Designing a minibinder against a DUF1993 protein

The target is a DUF1993 domain-containing protein from Pseudomonadota, and the binder is a 68-residue miniprotein.

Target sequence: MFCAGWVYNRVFLTSGYVMSISLYAASVPVFQQMLNALSDVLTKAEAYATEKKIQPPALLQARLFPDMLPFTRQVQIAVDFAKGASARLAGVEIPQYDDTETTFAELQALLAKTLAFIGSITPEQVDGKESIEIVLRPGTEKEKRLNGQAYLLSYALPQFFFHVTTAYDLLRHNGVEIGKRDFMGKF

Starting binder: EEYYFYFDSDGEPLKTDKEYVKRKVKEEFEYLKKLGPEFFLWIIKRQYERGNISKNAVELFLKLYAEQ

Backbone model:
Amino acid sequence: MFCAGWVYNRVFLTSGYVMSISLYAASVPVFQQMLNALSDVLTKAEAYATEKKIQPPALLQARLFPDMLPFTRQVQIAVDFAKGASARLAGVEIPQYDDTETTFAELQALLAKTLAFIGSITPEQVDGKESIEIVLRPGTEKEKRLNGQAYLLSYALPQFFFHVTTAYDLLRHNGVEIGKRDFMGKF
Amino acid sequence: EEYYFYFDSDGEPLKTDKEYVKRKVKEEFEYLKKLGPEFFLWIIKRQYERGNISKNAVELFLKLYAEQ
């Protein structure tokens, strides 16, 4: 940890001072990057559907296999992890969304409102939360307890990236002209 | 006993509201019913075994199928 004593940062030669990644920097900006990239990818997917005269459900309801959820659900779940992780770490109420999107425009609106919500969260609300206890499914037999760092790094981020990657792959697999640079977005 | 249609691999359901789950099951059924009865049942069984859907969601799928 570090370390107080701003005067000593240089004199201390950073000895005993552990440089750590900001919990905020590892969460909200990462979610923002990937959701903005997903919005750009959606724009390209809609343009592709228009150009090829593909009915939007052919892309929006596409699946990698029948037992995997369709593209719209992959986006909705990625959004759920981005908003849920940001809210839990910040100690604020998690917005409840109804997951009713069926069009490109509705998915863009979903991304926009999610970006607005997580953008309202400040570094001060999240940094320092590395050791707080996050309880998932409290009071049930499947209750899970994680500290804030483990929750973000070992649970929320892997889940989020699983779903944004699956969403990307569904569009790429169906011919949308996107690549890894589109997936990464701007950073 | 719970109502859920999907949740992550650690058992955290995304939504457990009964009306939400009923809506999602109906939407999913419209897709799955096109696969034929044997593949439909195979998928429902697999999703239940994997813990992605609750027993109550399975019962809803089977009820919808019987009403065809």

The target's site spans helices and loops, mixing nonpolar residues (F65, P66, L69, I77, F81) with charged ones (R63, D67, R73, R88, D99, R137). The binder meets it with a long N-terminal loop and two helices. All structures and outcomes here are predicted, not measured. Each design mutates the working design, the best so far, and is compared with it.

Grafting S9V onto the starting binder improves its predicted grip. This loop serine has no steady contact, whereas valine lies against target Y155, and binder F7 and D10 gain contacts with target I77 and F81. A nonpolar side chain plausibly suits these aromatic surroundings. S9V is carried forward.

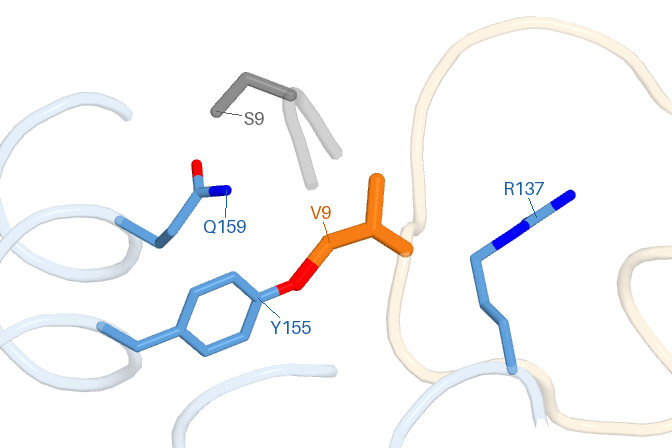
S9V near target R137, Y155 and Q159, with the old side chain gray, the new one orange and target residues blue. Dashes in these pictures mark polar contacts in a single prediction; the discussion ignores those that don't recur across predictions.

K24L, in the first helix, is likely a setback. The lysine sits near the like charge of target R73 but hydrogen-bonds to the backbone of target D99. Leucine rests against R73, removing both repulsion and bond. The pose shifts and binder D10 loses target F81 and R88, which may outweigh any relief.

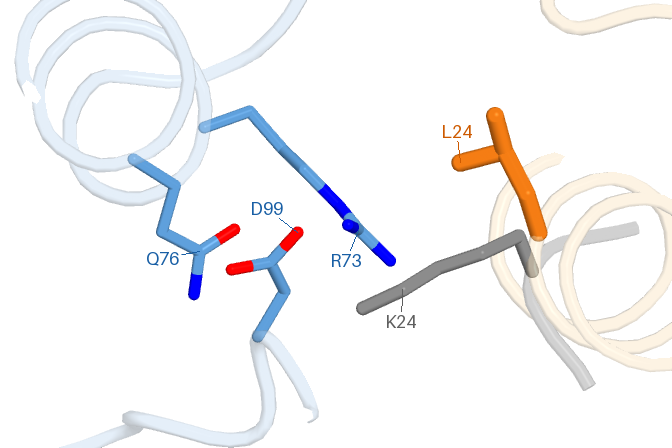
K24L with target R73, Q76 and D99.

Together, E2D, G11P and E12S greatly improve predicted binding. In the binder's loop, E2 and G11 only graze target R137. D2 has no steady contact, but P11 nestles against target L136 and R137, and proline may also stiffen the loop. S12 keeps target I94 while giving up glutamate's bonds to R88 and Q96. Binder F7 gains a backbone hydrogen bond to R137. The credit cannot be divided, and all three join the working design.

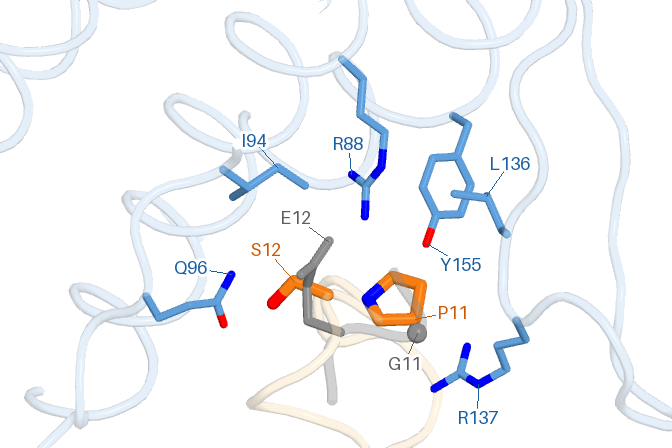
E12S and G11P with target R88, I94, Q96, L136, R137 and Y155.

With F7Y, V9D and K24D, the binder likely ranks far below the working design. Y7 still touches target R137 and K142 but lacks the backbone bond. V9, by now against target I77, becomes a charge beside Y155, a potentially costly exchange. D24 forms a salt bridge with target R73, yet that does not rescue the combination.

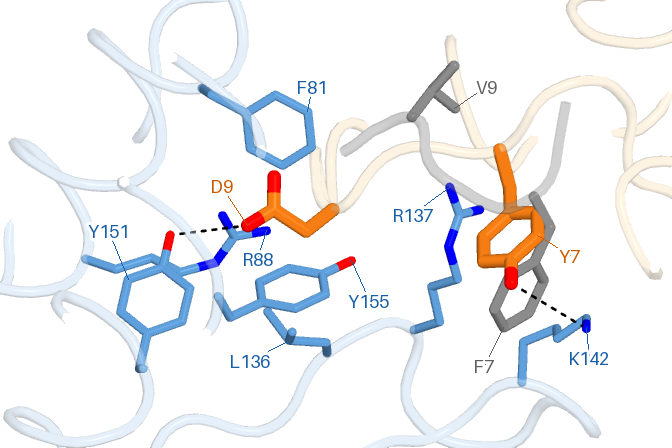
V9D and F7Y with target F81, R88, L136, R137, K142, Y151 and Y155.

For L35A, the predicted consequence for complex formation is a large loss. This first-helix leucine rests on target P66, which alanine no longer reaches. Distant binder F5 also loses target L69, hinting that the leucine supports the wider arrangement.

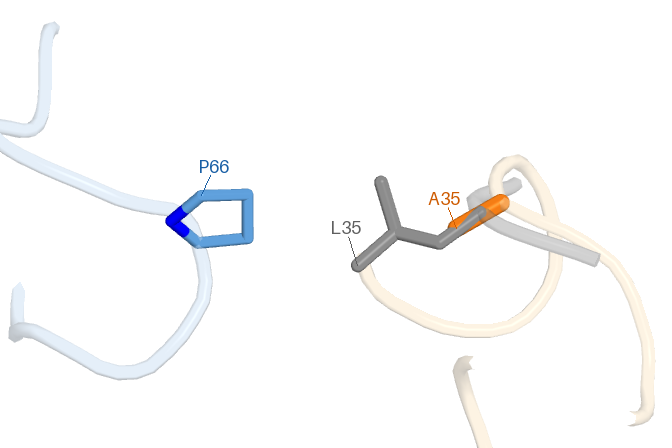
L35A with target P66.

Adding P13D and K24L greatly loosens the modelled grip. Binder P13 only brushes target Q96, while aspartate bonds to target R88 and Y155. L24 gives up the bond to target D99. The pose shifts, and binder F5 and Y6 leave target L69. The new polar bonds may come at the expense of the loop's seating.

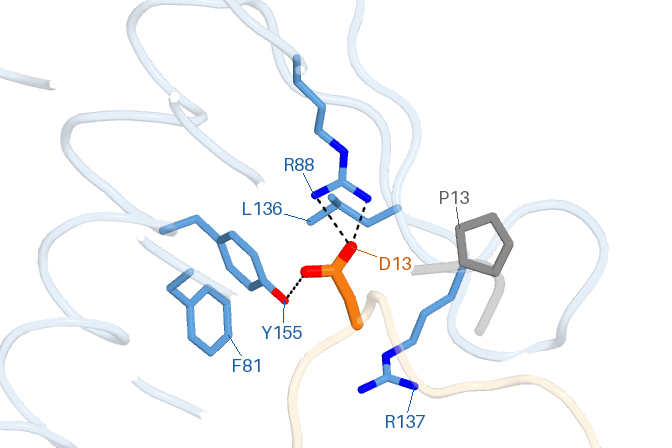
P13D with target F81, R88, L136, R137 and Y155.

The combination of P13R, V21G and V25I is likely a major setback. R13 bonds to the backbone of target Y97 but approaches the positive K83, and binder F7 loses target R137 and K142. Binder positions 21 and 25 have no steady contact before or after, though glycine could destabilize their helix.

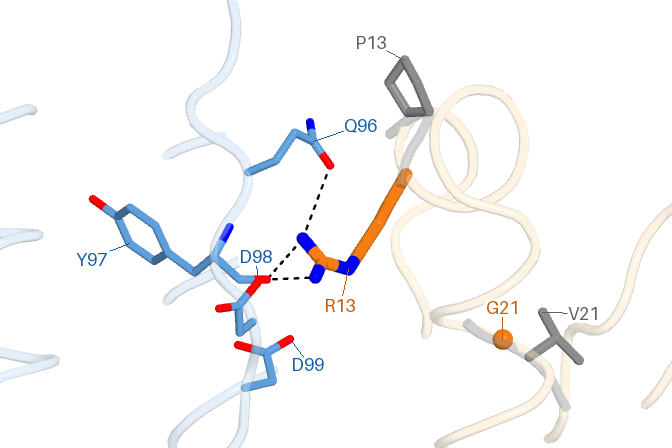
P13R and V21G with target Q96, Y97, D98 and D99.

F5W, K15R and E28K together sharply weaken predicted binding. Beforehand, binder F5 lies on target L69, K15 pairs with target D80 and D99, and E28 pairs with target R63. Afterward no reliable pose emerges. Reversing the charge facing R63 is a plausible cause, but it is not isolated.

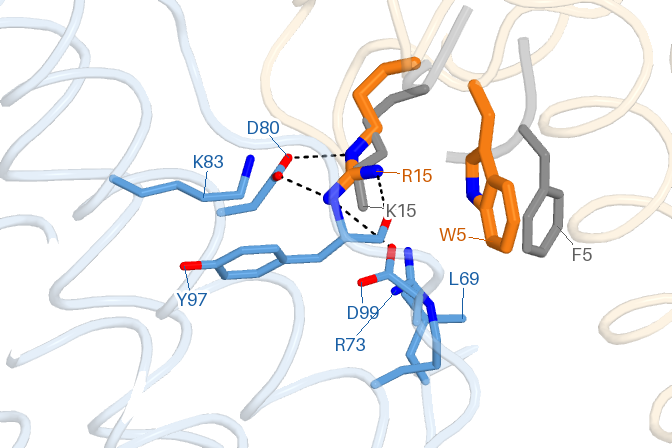
K15R and F5W with target L69, R73, D80, K83, Y97 and D99.

With F7W, L14R and Y20K, the binder is expected to rank far below the working design. The bulkier W7 leaves target R137 and K142 for L69, and R14 loses leucine's hold on target Q96. K20 replaces a hydrogen bond to target D99 with a salt bridge, but binder K15 loses both its salt bridges, perhaps through crowding of positive charge.

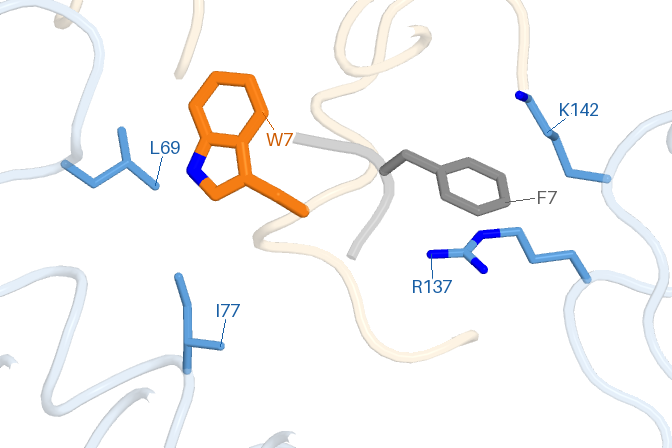
F7W with target L69, I77, R137 and K142.

The computed result of F7R with L32V is a loss in complex formation. R7 keeps the backbone bond to target R137 but not the ring's packing on R137 and K142, both unwelcoming neighbors for another positive charge. V32 loses a marginal touch on target P66, and binder L35 slips off it too.

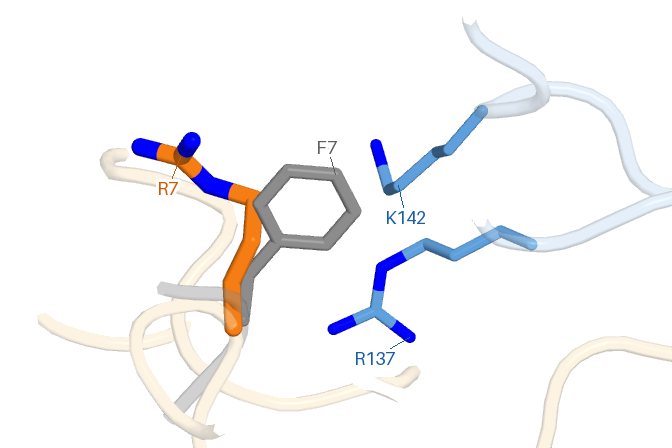
F7R with target R137 and K142.

Introducing L35E greatly loosens the predicted grip. Glutamate still touches target P66, so the contacts do not explain the drop. Taken with L35A, it suggests that this position needs nonpolar bulk, perhaps to support the binder's own fold.

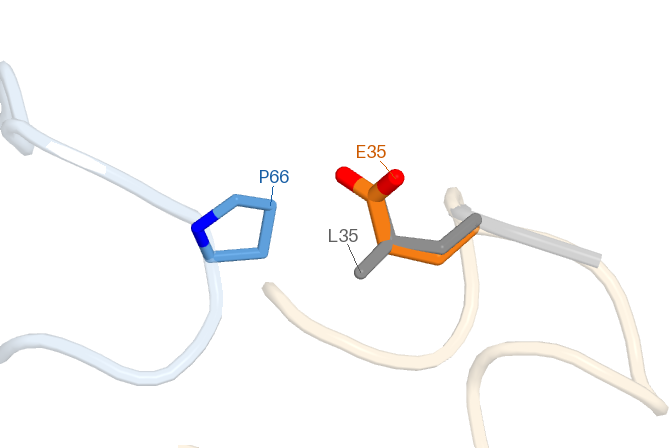
L35E with target P66.

Y31E is likely a step backward. The first-helix tyrosine lies across target R63 and P66, while glutamate scarcely reaches target Q61 and R63. The ring's broad surface seems more useful here than a charge complementary to arginine.

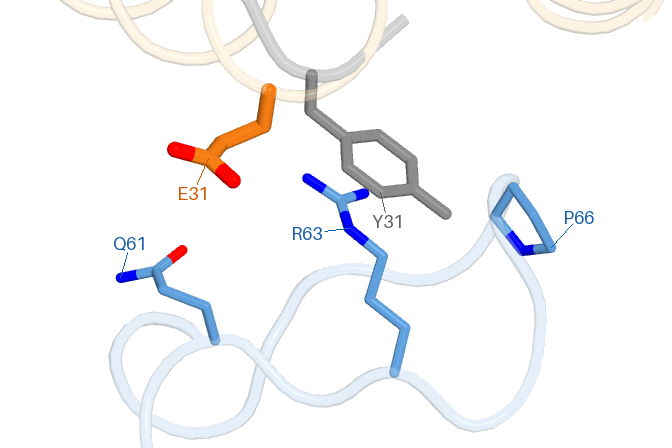
Y31E with target Q61, R63 and P66.

F5L with D8I strongly weakens modelled binding. L5 loses the ring's contact with target L69. I8 takes up that contact but drops the backbone bond D8 makes to target Q159. Binder F7 also leaves target R137 and K142, suggesting a rearranged loop.

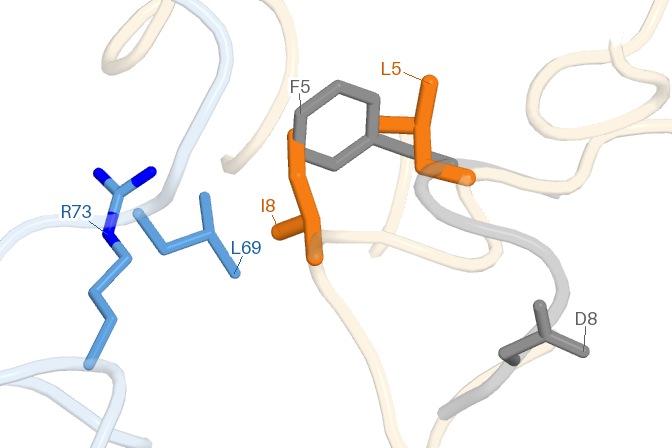
D8I and F5L with target L69 and R73.

With F5L and S12D, the binder likely ranks below the working design. L5 again misses target L69. D12 trades serine's contact with target I94 for a salt bridge to K83, and binder L14 loses its backbone bond to target Q96. The new charge pair apparently cannot cover these losses.

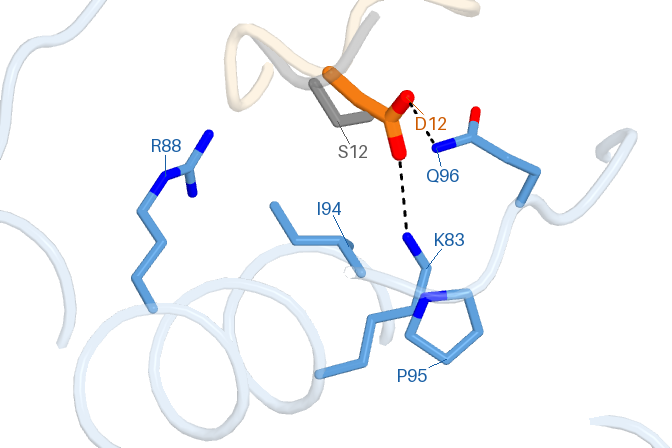
S12D with target K83, R88, I94, P95 and Q96.

For E28L with Q47M, the prediction is a large loss in complex formation. Leucine cannot keep the salt bridge to target R63, nor can methionine, in the second helix, replace glutamine's hydrogen bond to the backbone of target D67. No dependable pose is found, and either mutation could be responsible.

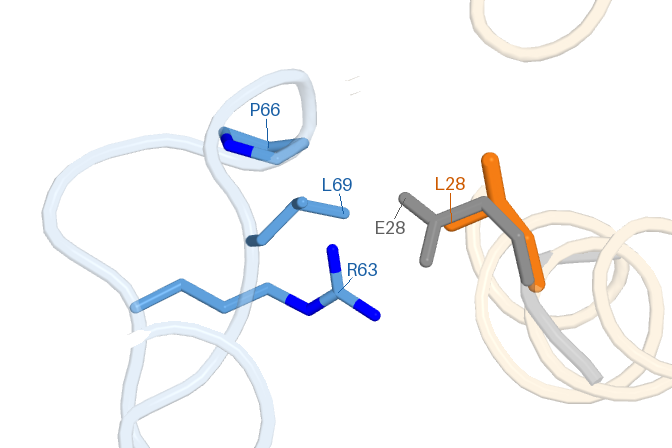
E28L with target R63, P66 and L69.

Grafting D10F, Y31S and Q47P onto the working design greatly loosens its expected grip. They remove the side chains that pair with target R88, cover target R63 and P66, and bond to target D67. Proline may also distort the second helix. The pose is too uncertain to assign new contacts.

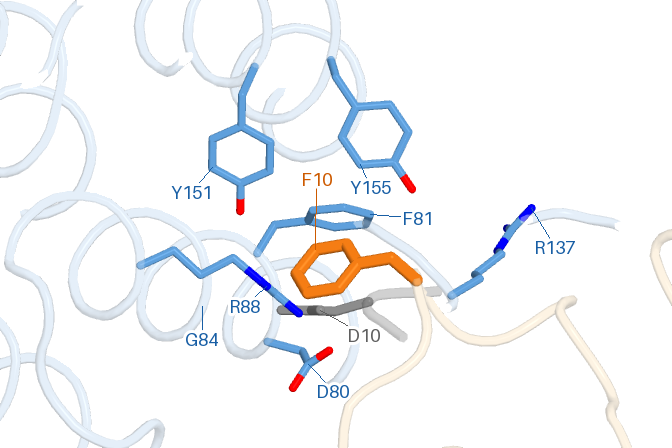
D10F with target D80, F81, G84, R88, R137, Y151 and Y155.

K24L with F39M is likely an improvement. L24 only grazes target R73, shedding the repulsion along with the bond to target D99. In the second helix, M39 gives up phenylalanine's contacts with target F65 and P66, and binder L35 also leaves P66. These contacts do not explain the gain. K24L alone fares worse on an earlier working design, so the difference may lie in F39M or the altered loop. Both mutations are kept.

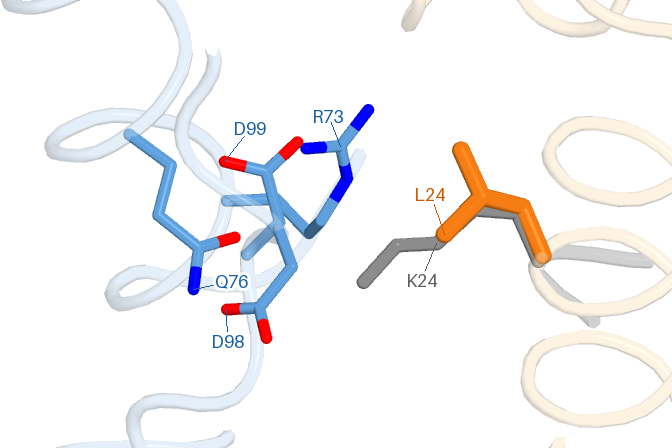
K24L with target R73, Q76, D98 and D99.

This design is the best overall. It carries E2D, S9V, G11P, E12S, K24L and F39M, and is predicted to bind far better than the start, with a confidently modelled interface.

Final binder: EDYYFYFDVDPSPLKTDKEYVKRLVKEEFEYLKKLGPEMFLWIIKRQYERGNISKNAVELFLKLYAEQ

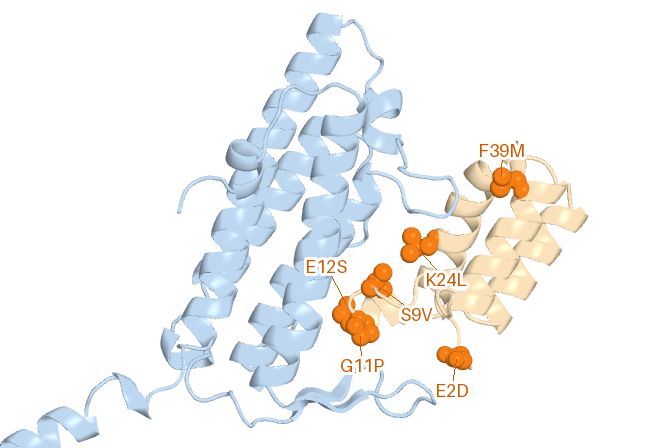
The final complex, with the target pale blue, the binder pale orange and side chains that differ from the start as orange spheres.

The predictions favor a binder loop that packs closely: F5 and Y6 on target L69, F7 on target R137 and K142, V9 on target I77, and P11 on target L136 and R137. They also favor keeping S12 beside target I94 and P13 in place, although most loop evidence comes from combined mutations. In the helices, single mutations support an aromatic ring at binder position 31, over target R63 and P66, and nonpolar bulk at 35, even though L35 ends without a steady contact. Binder W42 and I43 cover target F65 and P66.

The favored polar pairs are binder D10 with target R88, K15 with D80 and D99, E28 with R63, and Q47 with the D67 backbone. The predictions argue against trading packing for new salt bridges, replacing F5 or F7, or shrinking or charging Y31 and L35. Leucine at binder position 24 is favored only in the company of the other retained mutations.